# Side-chain substitutions in a minibinder against a Par3/HAL N-terminal domain

The starting design was a 93-residue helical minibinder directed at a eukaryotic Par3/HAL N-terminal domain-containing protein. All structures and outcomes described here were computed by a predictive model, and none was measured in the laboratory.

Target sequence: MKINVHLKEKTFSVSCGSGEQRVIWLAHVALARYDNNFGLELGVPKGLKTDDGEALDPEGIIHEVLEDGQHVWVVLKGFEVNPIKVSNN

Starting binder sequence: MSYEEILEEIVFKMSLKELIEFLKVMKEYMEDFEEEAELIEELIDFLEEKIEEEESEEKVEKIKIKLAFFLKTMVDLLIKHGKGDFIEKILNR

Here is the predicted structure of the unmutated complex.
Amino acid sequence: MKINVHLKEKTFSVSCGSGEQRVIWLAHVALARYDNNFGLELGVPKGLKTDDGEALDPEGIIHEVLEDGQHVWVVLKGFEVNPIKVSNN
Amino acid sequence: MSYEEILEEIVFKMSLKELIEFLKVMKEYMEDFEEEAELIEELIDFLEEKIEEEESEEKVEKIKIKLAFFLKTMVDLLIKHGKGDFIEKILNR
């Protein structure tokens, strides 16, 4: 199956086989292919949403929550999502 | 300790060269996952380019943050298919 993944101004037709990957995987693929820099300057994805603006569960399974040819939009967190984990006593 | 916590610790302690070796091992477990294996190869090529390009410590940190999130999704797939032992293989090397 293929999903149309929107990232900023670009759209990627992402092949996901039988769709057993998690929804957030689509965002990682789009970021990886966004530019020649693996999307490094864009940070990390928060998740994906539908054209209605509904947020998808990023841990959901693609074939269970999306249909072949469906359009989704990447939501980015930037690099602030995992601040430095500090173990304090 | 969850595999997610182990991955974060591994990624932040590894050099980019060590991360390439980690990705190569993980790719061996991805023979049945063509789309994921292709993406891992692209990531290996990207990291090899960044080693050649002299990266600042700031850029290395950003790369590692992205890798941790990326690898989480790949490891979840491997665990779902009973292949989670690859992480222990890497940790013992």

The binder lay against the target through its third and fourth helices. These covered the target helix bearing Trp25, Val29 and Arg33, along with the flanking loops at Glu20 to Arg22 and Asn37 to Gly43. Each design below altered the incumbent, the best binder so far, and was compared with it.

## 1. E42H

Binder Glu42, on helix 3, formed a salt bridge with target Arg33. When E42H was modeled, the complex was destabilized. Histidine hydrogen-bonded to the backbone of target Ala32 instead, which probably could not repay the lost charge pairing.

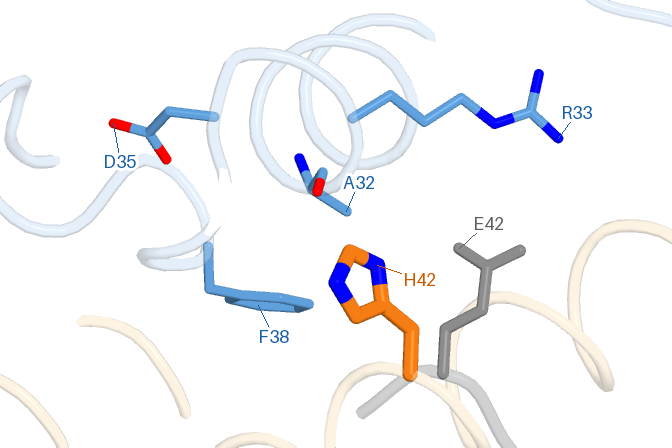
E42H near target Ala32, Arg33 and Phe38, with the old side chain gray, the new one orange and target residues blue. Here and below, any dashes link polar atoms that lie close in one sampled model; the discussion ignores those that don't recur across predictions.

## 2. I63L

Binder Ile63, on helix 4, rested against target Leu40. With I63L, binding was expected to stay level with the incumbent. Leucine kept the contact, suggesting that either aliphatic shape suited it. Ile63 was retained.

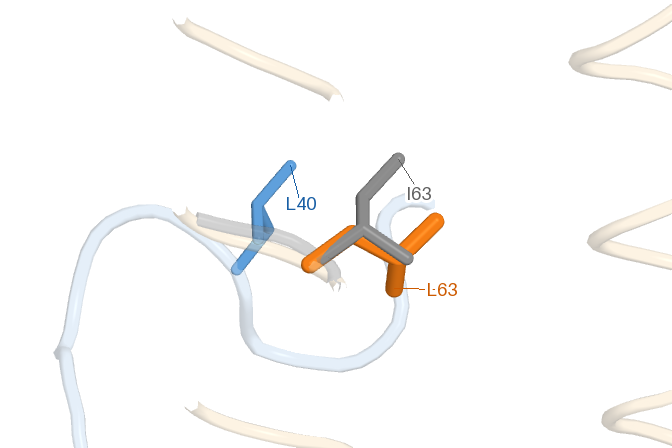
I63L beside target Leu40.

## 3. E36R

Binder Glu36, on helix 3, hydrogen-bonded to target Gln21 and lay against Trp25. The predicted consequence of E36R was greatly weakened binding. The model could not place this binder reliably, so any explanation is tentative, but a long, positive side chain may have fitted poorly there.

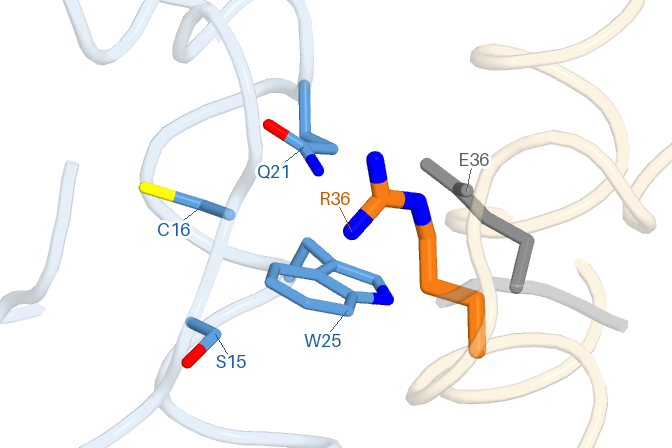
E36R with target Ser15, Cys16, Gln21 and Trp25.

## 4. L39F/E42Y

Binder Leu39 touched target Val29, while binder Glu42 paired with Arg33. Applied together, L39F/E42Y yielded a looser predicted binder. Its placement was uncertain. Removing the salt bridge, as in design 1, may have sufficed, although crowding by the aromatic rings was also possible.

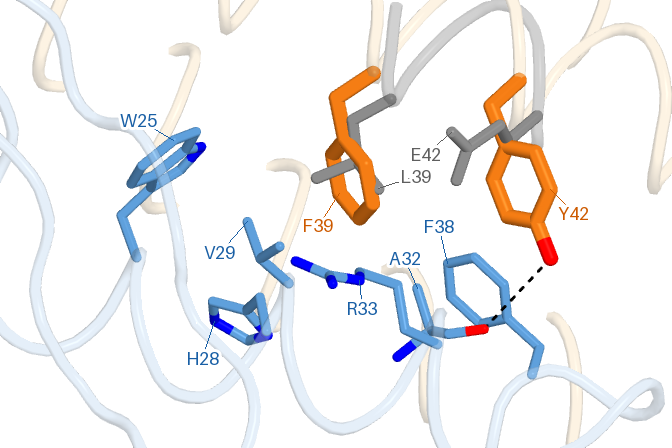
L39F/E42Y with target Trp25, Val29, Ala32 and Arg33.

## 5. K62A

Binder Lys62, on helix 4, leaned on target Phe79. The K62A variant was predicted to bind more loosely than the incumbent. Alanine made no stable contact, the binder shifted, and its Lys66 also left Phe79. Despite new contacts elsewhere, the result suggested that the long lysine chain helped to seat this edge.

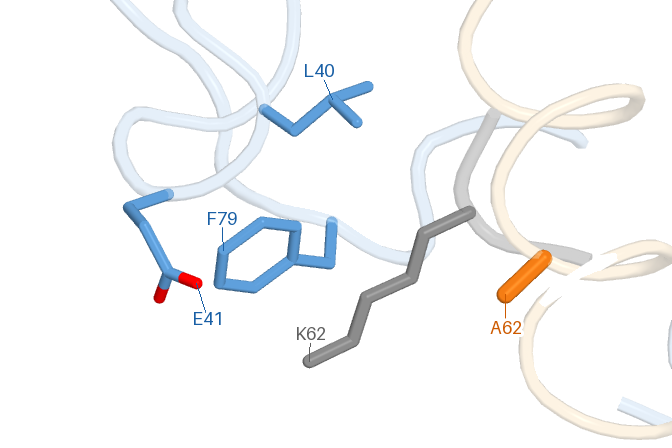
K62A with target Leu40, Glu41 and Phe79.

## 6. E36S

E36S removed the binder glutamate that met target Gln21 and Trp25. Predicted binding was flat, and the incumbent stood. Serine only grazed Trp25, so the hydrogen bond to Gln21 appeared dispensable. The penalty in design 3 therefore probably arose from arginine's bulk or charge.

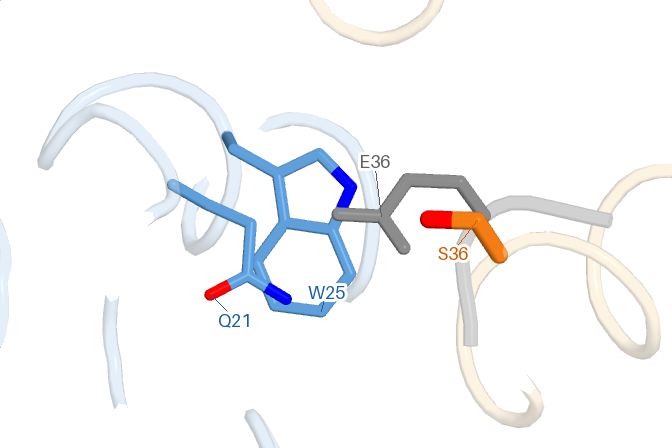
E36S with target Gln21 and Trp25.

## 7. K80R

Binder Lys80, on helix 4, hydrogen-bonded to the backbone of target Glu20. When K80R was modeled, the complex was stabilized, and this design became the incumbent. Arginine kept the bond and also lay against target Arg22. Flat guanidinium groups can stack despite their like charges, which may have helped. Binder Leu39, Phe70 and Leu77 also gained contacts with target Trp25, Phe38 and Glu20, respectively.

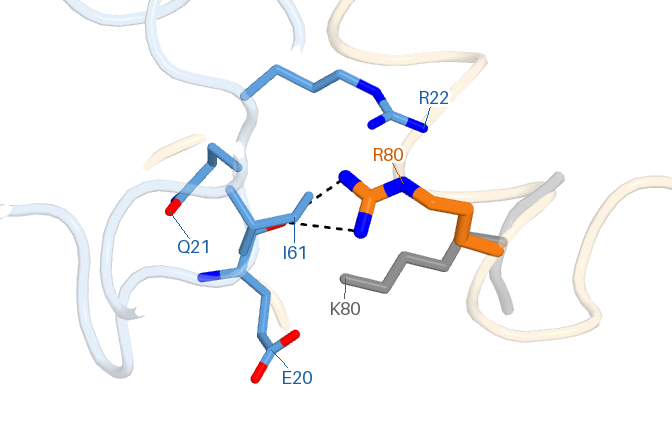
K80R with target Glu20, Gln21, Arg22 and Ile61.

## 8. K66R

Binder Lys66, on helix 4, lay along target Phe38 to Leu40 and hydrogen-bonded to the backbone of Gly39 and Gly43. With K66R, binding was expected to increase, and the substitution was carried forward. Arginine bonded to the backbone of target Phe38 and Gly39 and reached Leu31 and Val44. Its broad, donor-rich head probably suited the loop's carbonyls while covering more nonpolar surface. Binder Lys59 also gained a hydrogen bond to target Asn37.

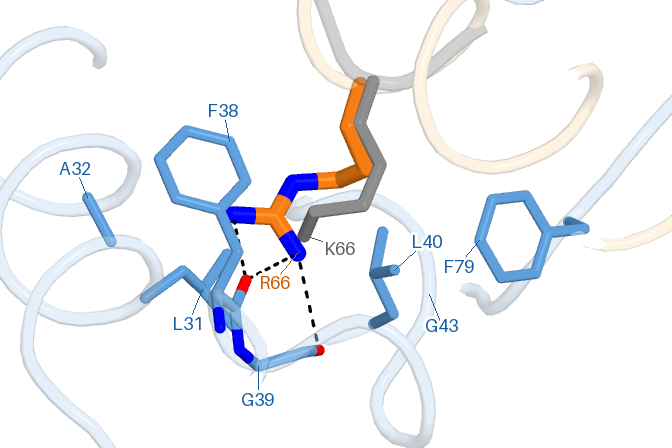
K66R with target Leu31, Phe38, Gly39, Leu40 and Gly43.

## 9. F46Y/L77R

Binder Phe46 covered target Asn37 and Phe38, and binder Leu77 touched Glu20. The modeled consequence of F46Y/L77R was preserved binding, and neither substitution was kept. Tyrosine added hydrogen bonds to target Asn37, while arginine met Gln21 in place of Glu20. The new bonds may merely have replaced bonds to water, or the substitutions may have offset each other.

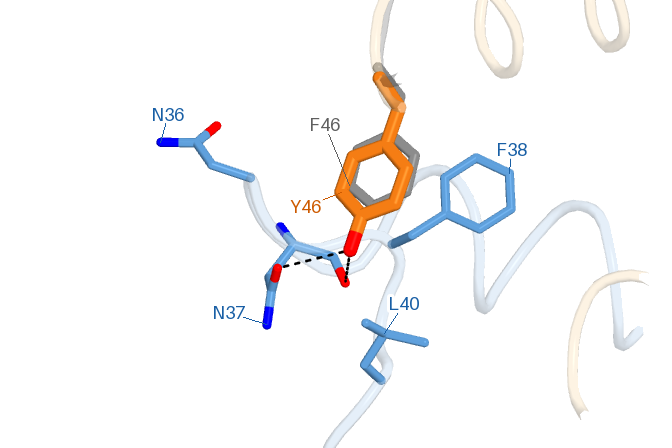
F46Y with target Asn36, Asn37, Phe38 and Leu40.

## 10. D76N

Binder Asp76, on helix 4, formed a salt bridge with target Arg22. D76N yielded a looser binder in the prediction. Asparagine still hydrogen-bonded to Arg22 and is nearly the same size, so charge was the likely difference, perhaps especially with binder Arg80 close by.

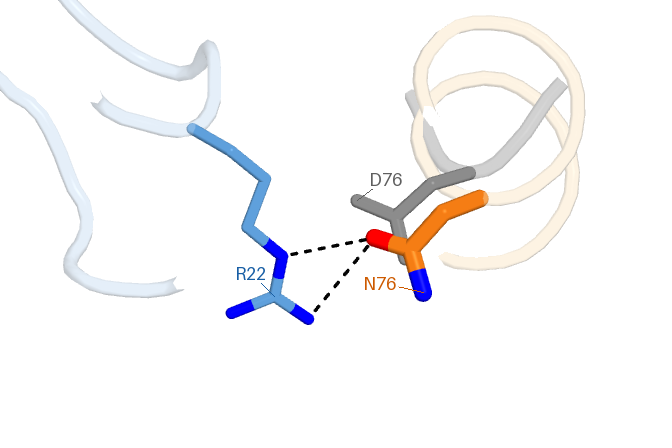
D76N beside target Arg22.

## 11. L39M

In the incumbent, binder Leu39 touched target Trp25 and Val29. L39M was predicted to be on par with it and was set aside. Methionine kept only the Val29 contact, implying some latitude in how this site was filled.

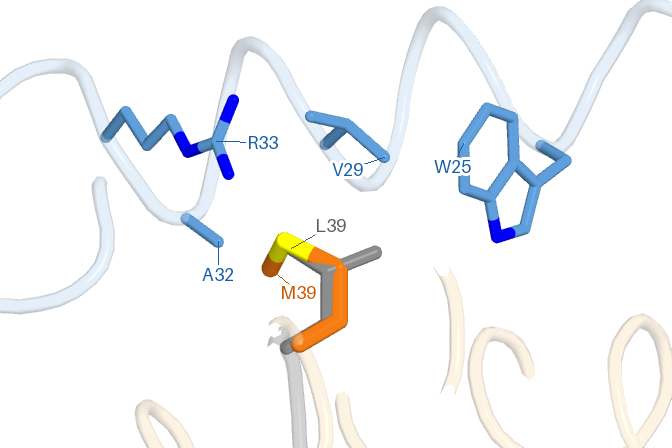
L39M with target Trp25, Val29, Ala32 and Arg33.

## 12. L39I/E61R

Binder Leu39 lay against target Trp25 and Val29, whereas binder Glu61, on helix 4, had no stable target contact. For L39I/E61R, predicted binding was up, and both substitutions entered the incumbent. Isoleucine only brushed target Val29, Ala32 and Arg33, and the new arginine made no lasting contact, although binder Phe70 now reached Trp25. The contacts did not clearly explain the gain, and neither substitution could be credited alone.

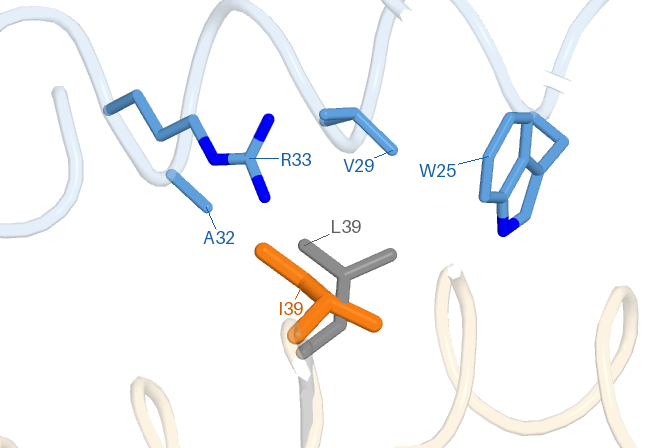
L39I with target Trp25, Val29, Ala32 and Arg33.

## 13. E38K/F69P

Binder Glu38 grazed target Arg33, and binder Phe69 rested on Val44. When E38K/F69P was modeled, the complex was destabilized. Lysine remained marginally in touch with target Arg33, while proline met His28 instead of Val44. Proline may have strained helix 4, but the lost aromatic contact or the new like-charge pairing could also have contributed.

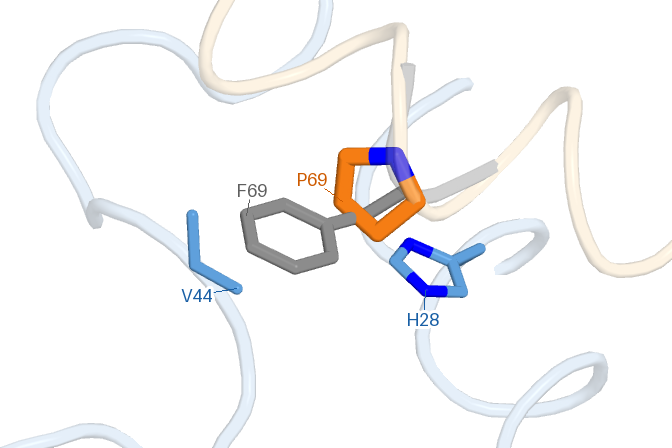
F69P with target His28 and Val44.

## 14. E49K

Binder Glu49, on helix 3, made only glancing contact with target Asn36. With E49K, binding was expected to match the incumbent, which was retained. Lysine was equally peripheral, so charge seemed unimportant here. Binder Lys59 lost its contacts with target Asn37 and Leu40 at no evident cost.

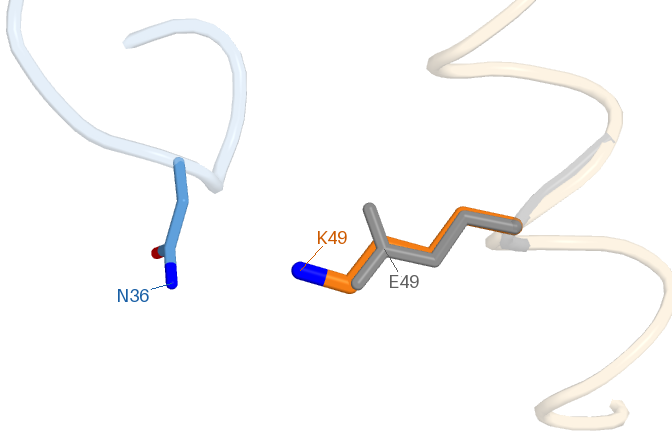
E49K beside target Asn36.

## 15. E49Y/I63K

Binder Glu49 skimmed target Asn36, and binder Ile63 lay against Leu40. The predicted consequence of E49Y/I63K was weakened binding. Tyrosine found no stable partner, while lysine still touched target Leu40. Placing a charge against that nonpolar residue was a plausible cause, given the tolerance of position 49 in design 14, but neither substitution was tested alone.

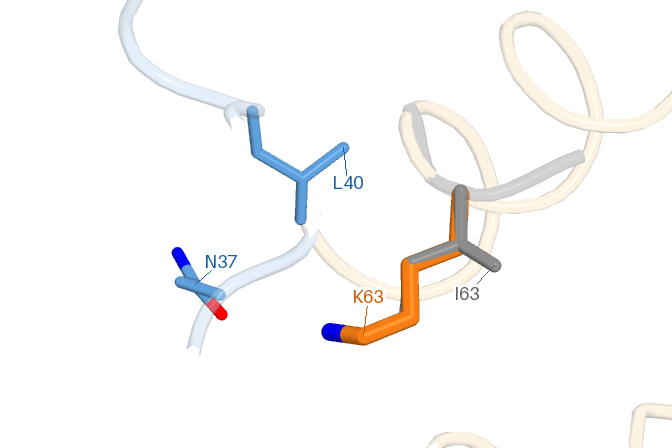
I63K with target Asn37 and Leu40.

## 16. F70L/D76N

Binder Phe70 spanned target Trp25, His28, Val29 and Phe38, while binder Asp76 paired with Arg22. F70L/D76N yielded a far looser predicted binder. Leucine reached only target His28, and asparagine again reduced the salt bridge to a hydrogen bond. Because D76N alone had cost less, albeit in an earlier incumbent, losing the aromatic ring probably added to the penalty.

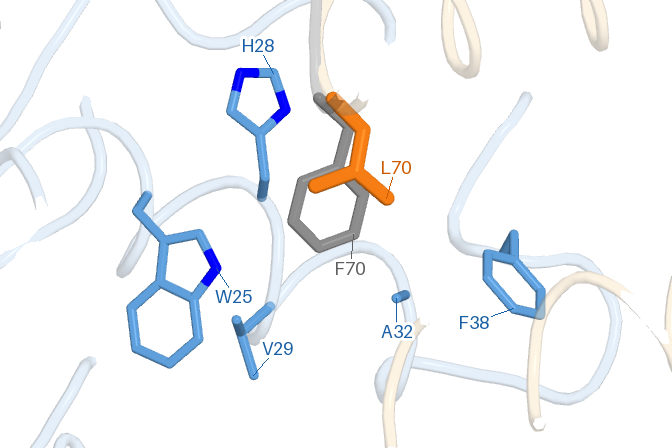
F70L with target Trp25, His28, Val29 and Phe38.

## 17. M74S/H81T

Binder Met74 lightly touched target Trp25, and binder His81 lay against Glu20. The M74S/H81T variant was predicted to bind more loosely than the incumbent. Neither shorter side chain held a target contact, and binder Phe70 lost Trp25. Reduced coverage was a likely cause, though the two effects could not be separated.

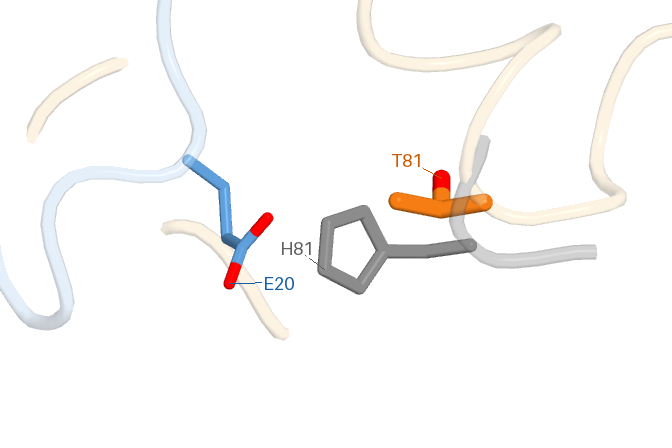
H81T beside target Glu20.

## The final design and the target's preferences

The best design was design 12, which carried L39I/E61R/K66R/K80R. It was predicted to bind far better than the starting design, and its interface was modeled with confidence.

Final binder sequence: MSYEEILEEIVFKMSLKELIEFLKVMKEYMEDFEEEAEIIEELIDFLEEKIEEEESEEKVRKIKIRLAFFLKTMVDLLIRHGKGDFIEKILNR

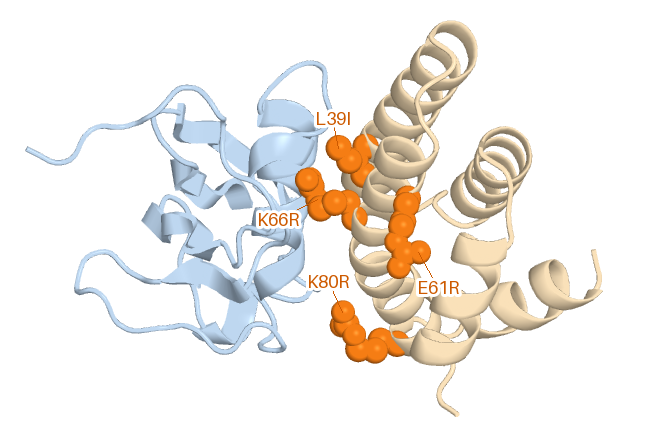
The final complex, with the target pale blue, the binder pale orange and side chains that differ from the start as orange spheres.

The predictions favored a nonpolar center bordered by specific polar contacts. At the center, they supported an aromatic ring at binder position 70, across target Trp25, His28, Val29 and Phe38, and an aliphatic residue at 63 against Leu40. Around it, they favored acids at binder positions 42 and 76, opposite target Arg33 and Arg22, and a long side chain at 62 against Phe79. Arginine was preferred to lysine at 66 and 80, where it combined hydrogen bonds to the target's loop backbones with wider surface contact. Binder position 39 accepted several nonpolar, nonaromatic residues, and 49 accepted either charge.

The predictions disfavored neutralizing either salt-bridging acid, trimming Lys62 to alanine, or placing arginine at 36, where serine was tolerated. On the weaker evidence of paired substitutions, they also argued against proline at 69, lysine at 63, a smaller residue at 70, and shortening 74 and 81 together.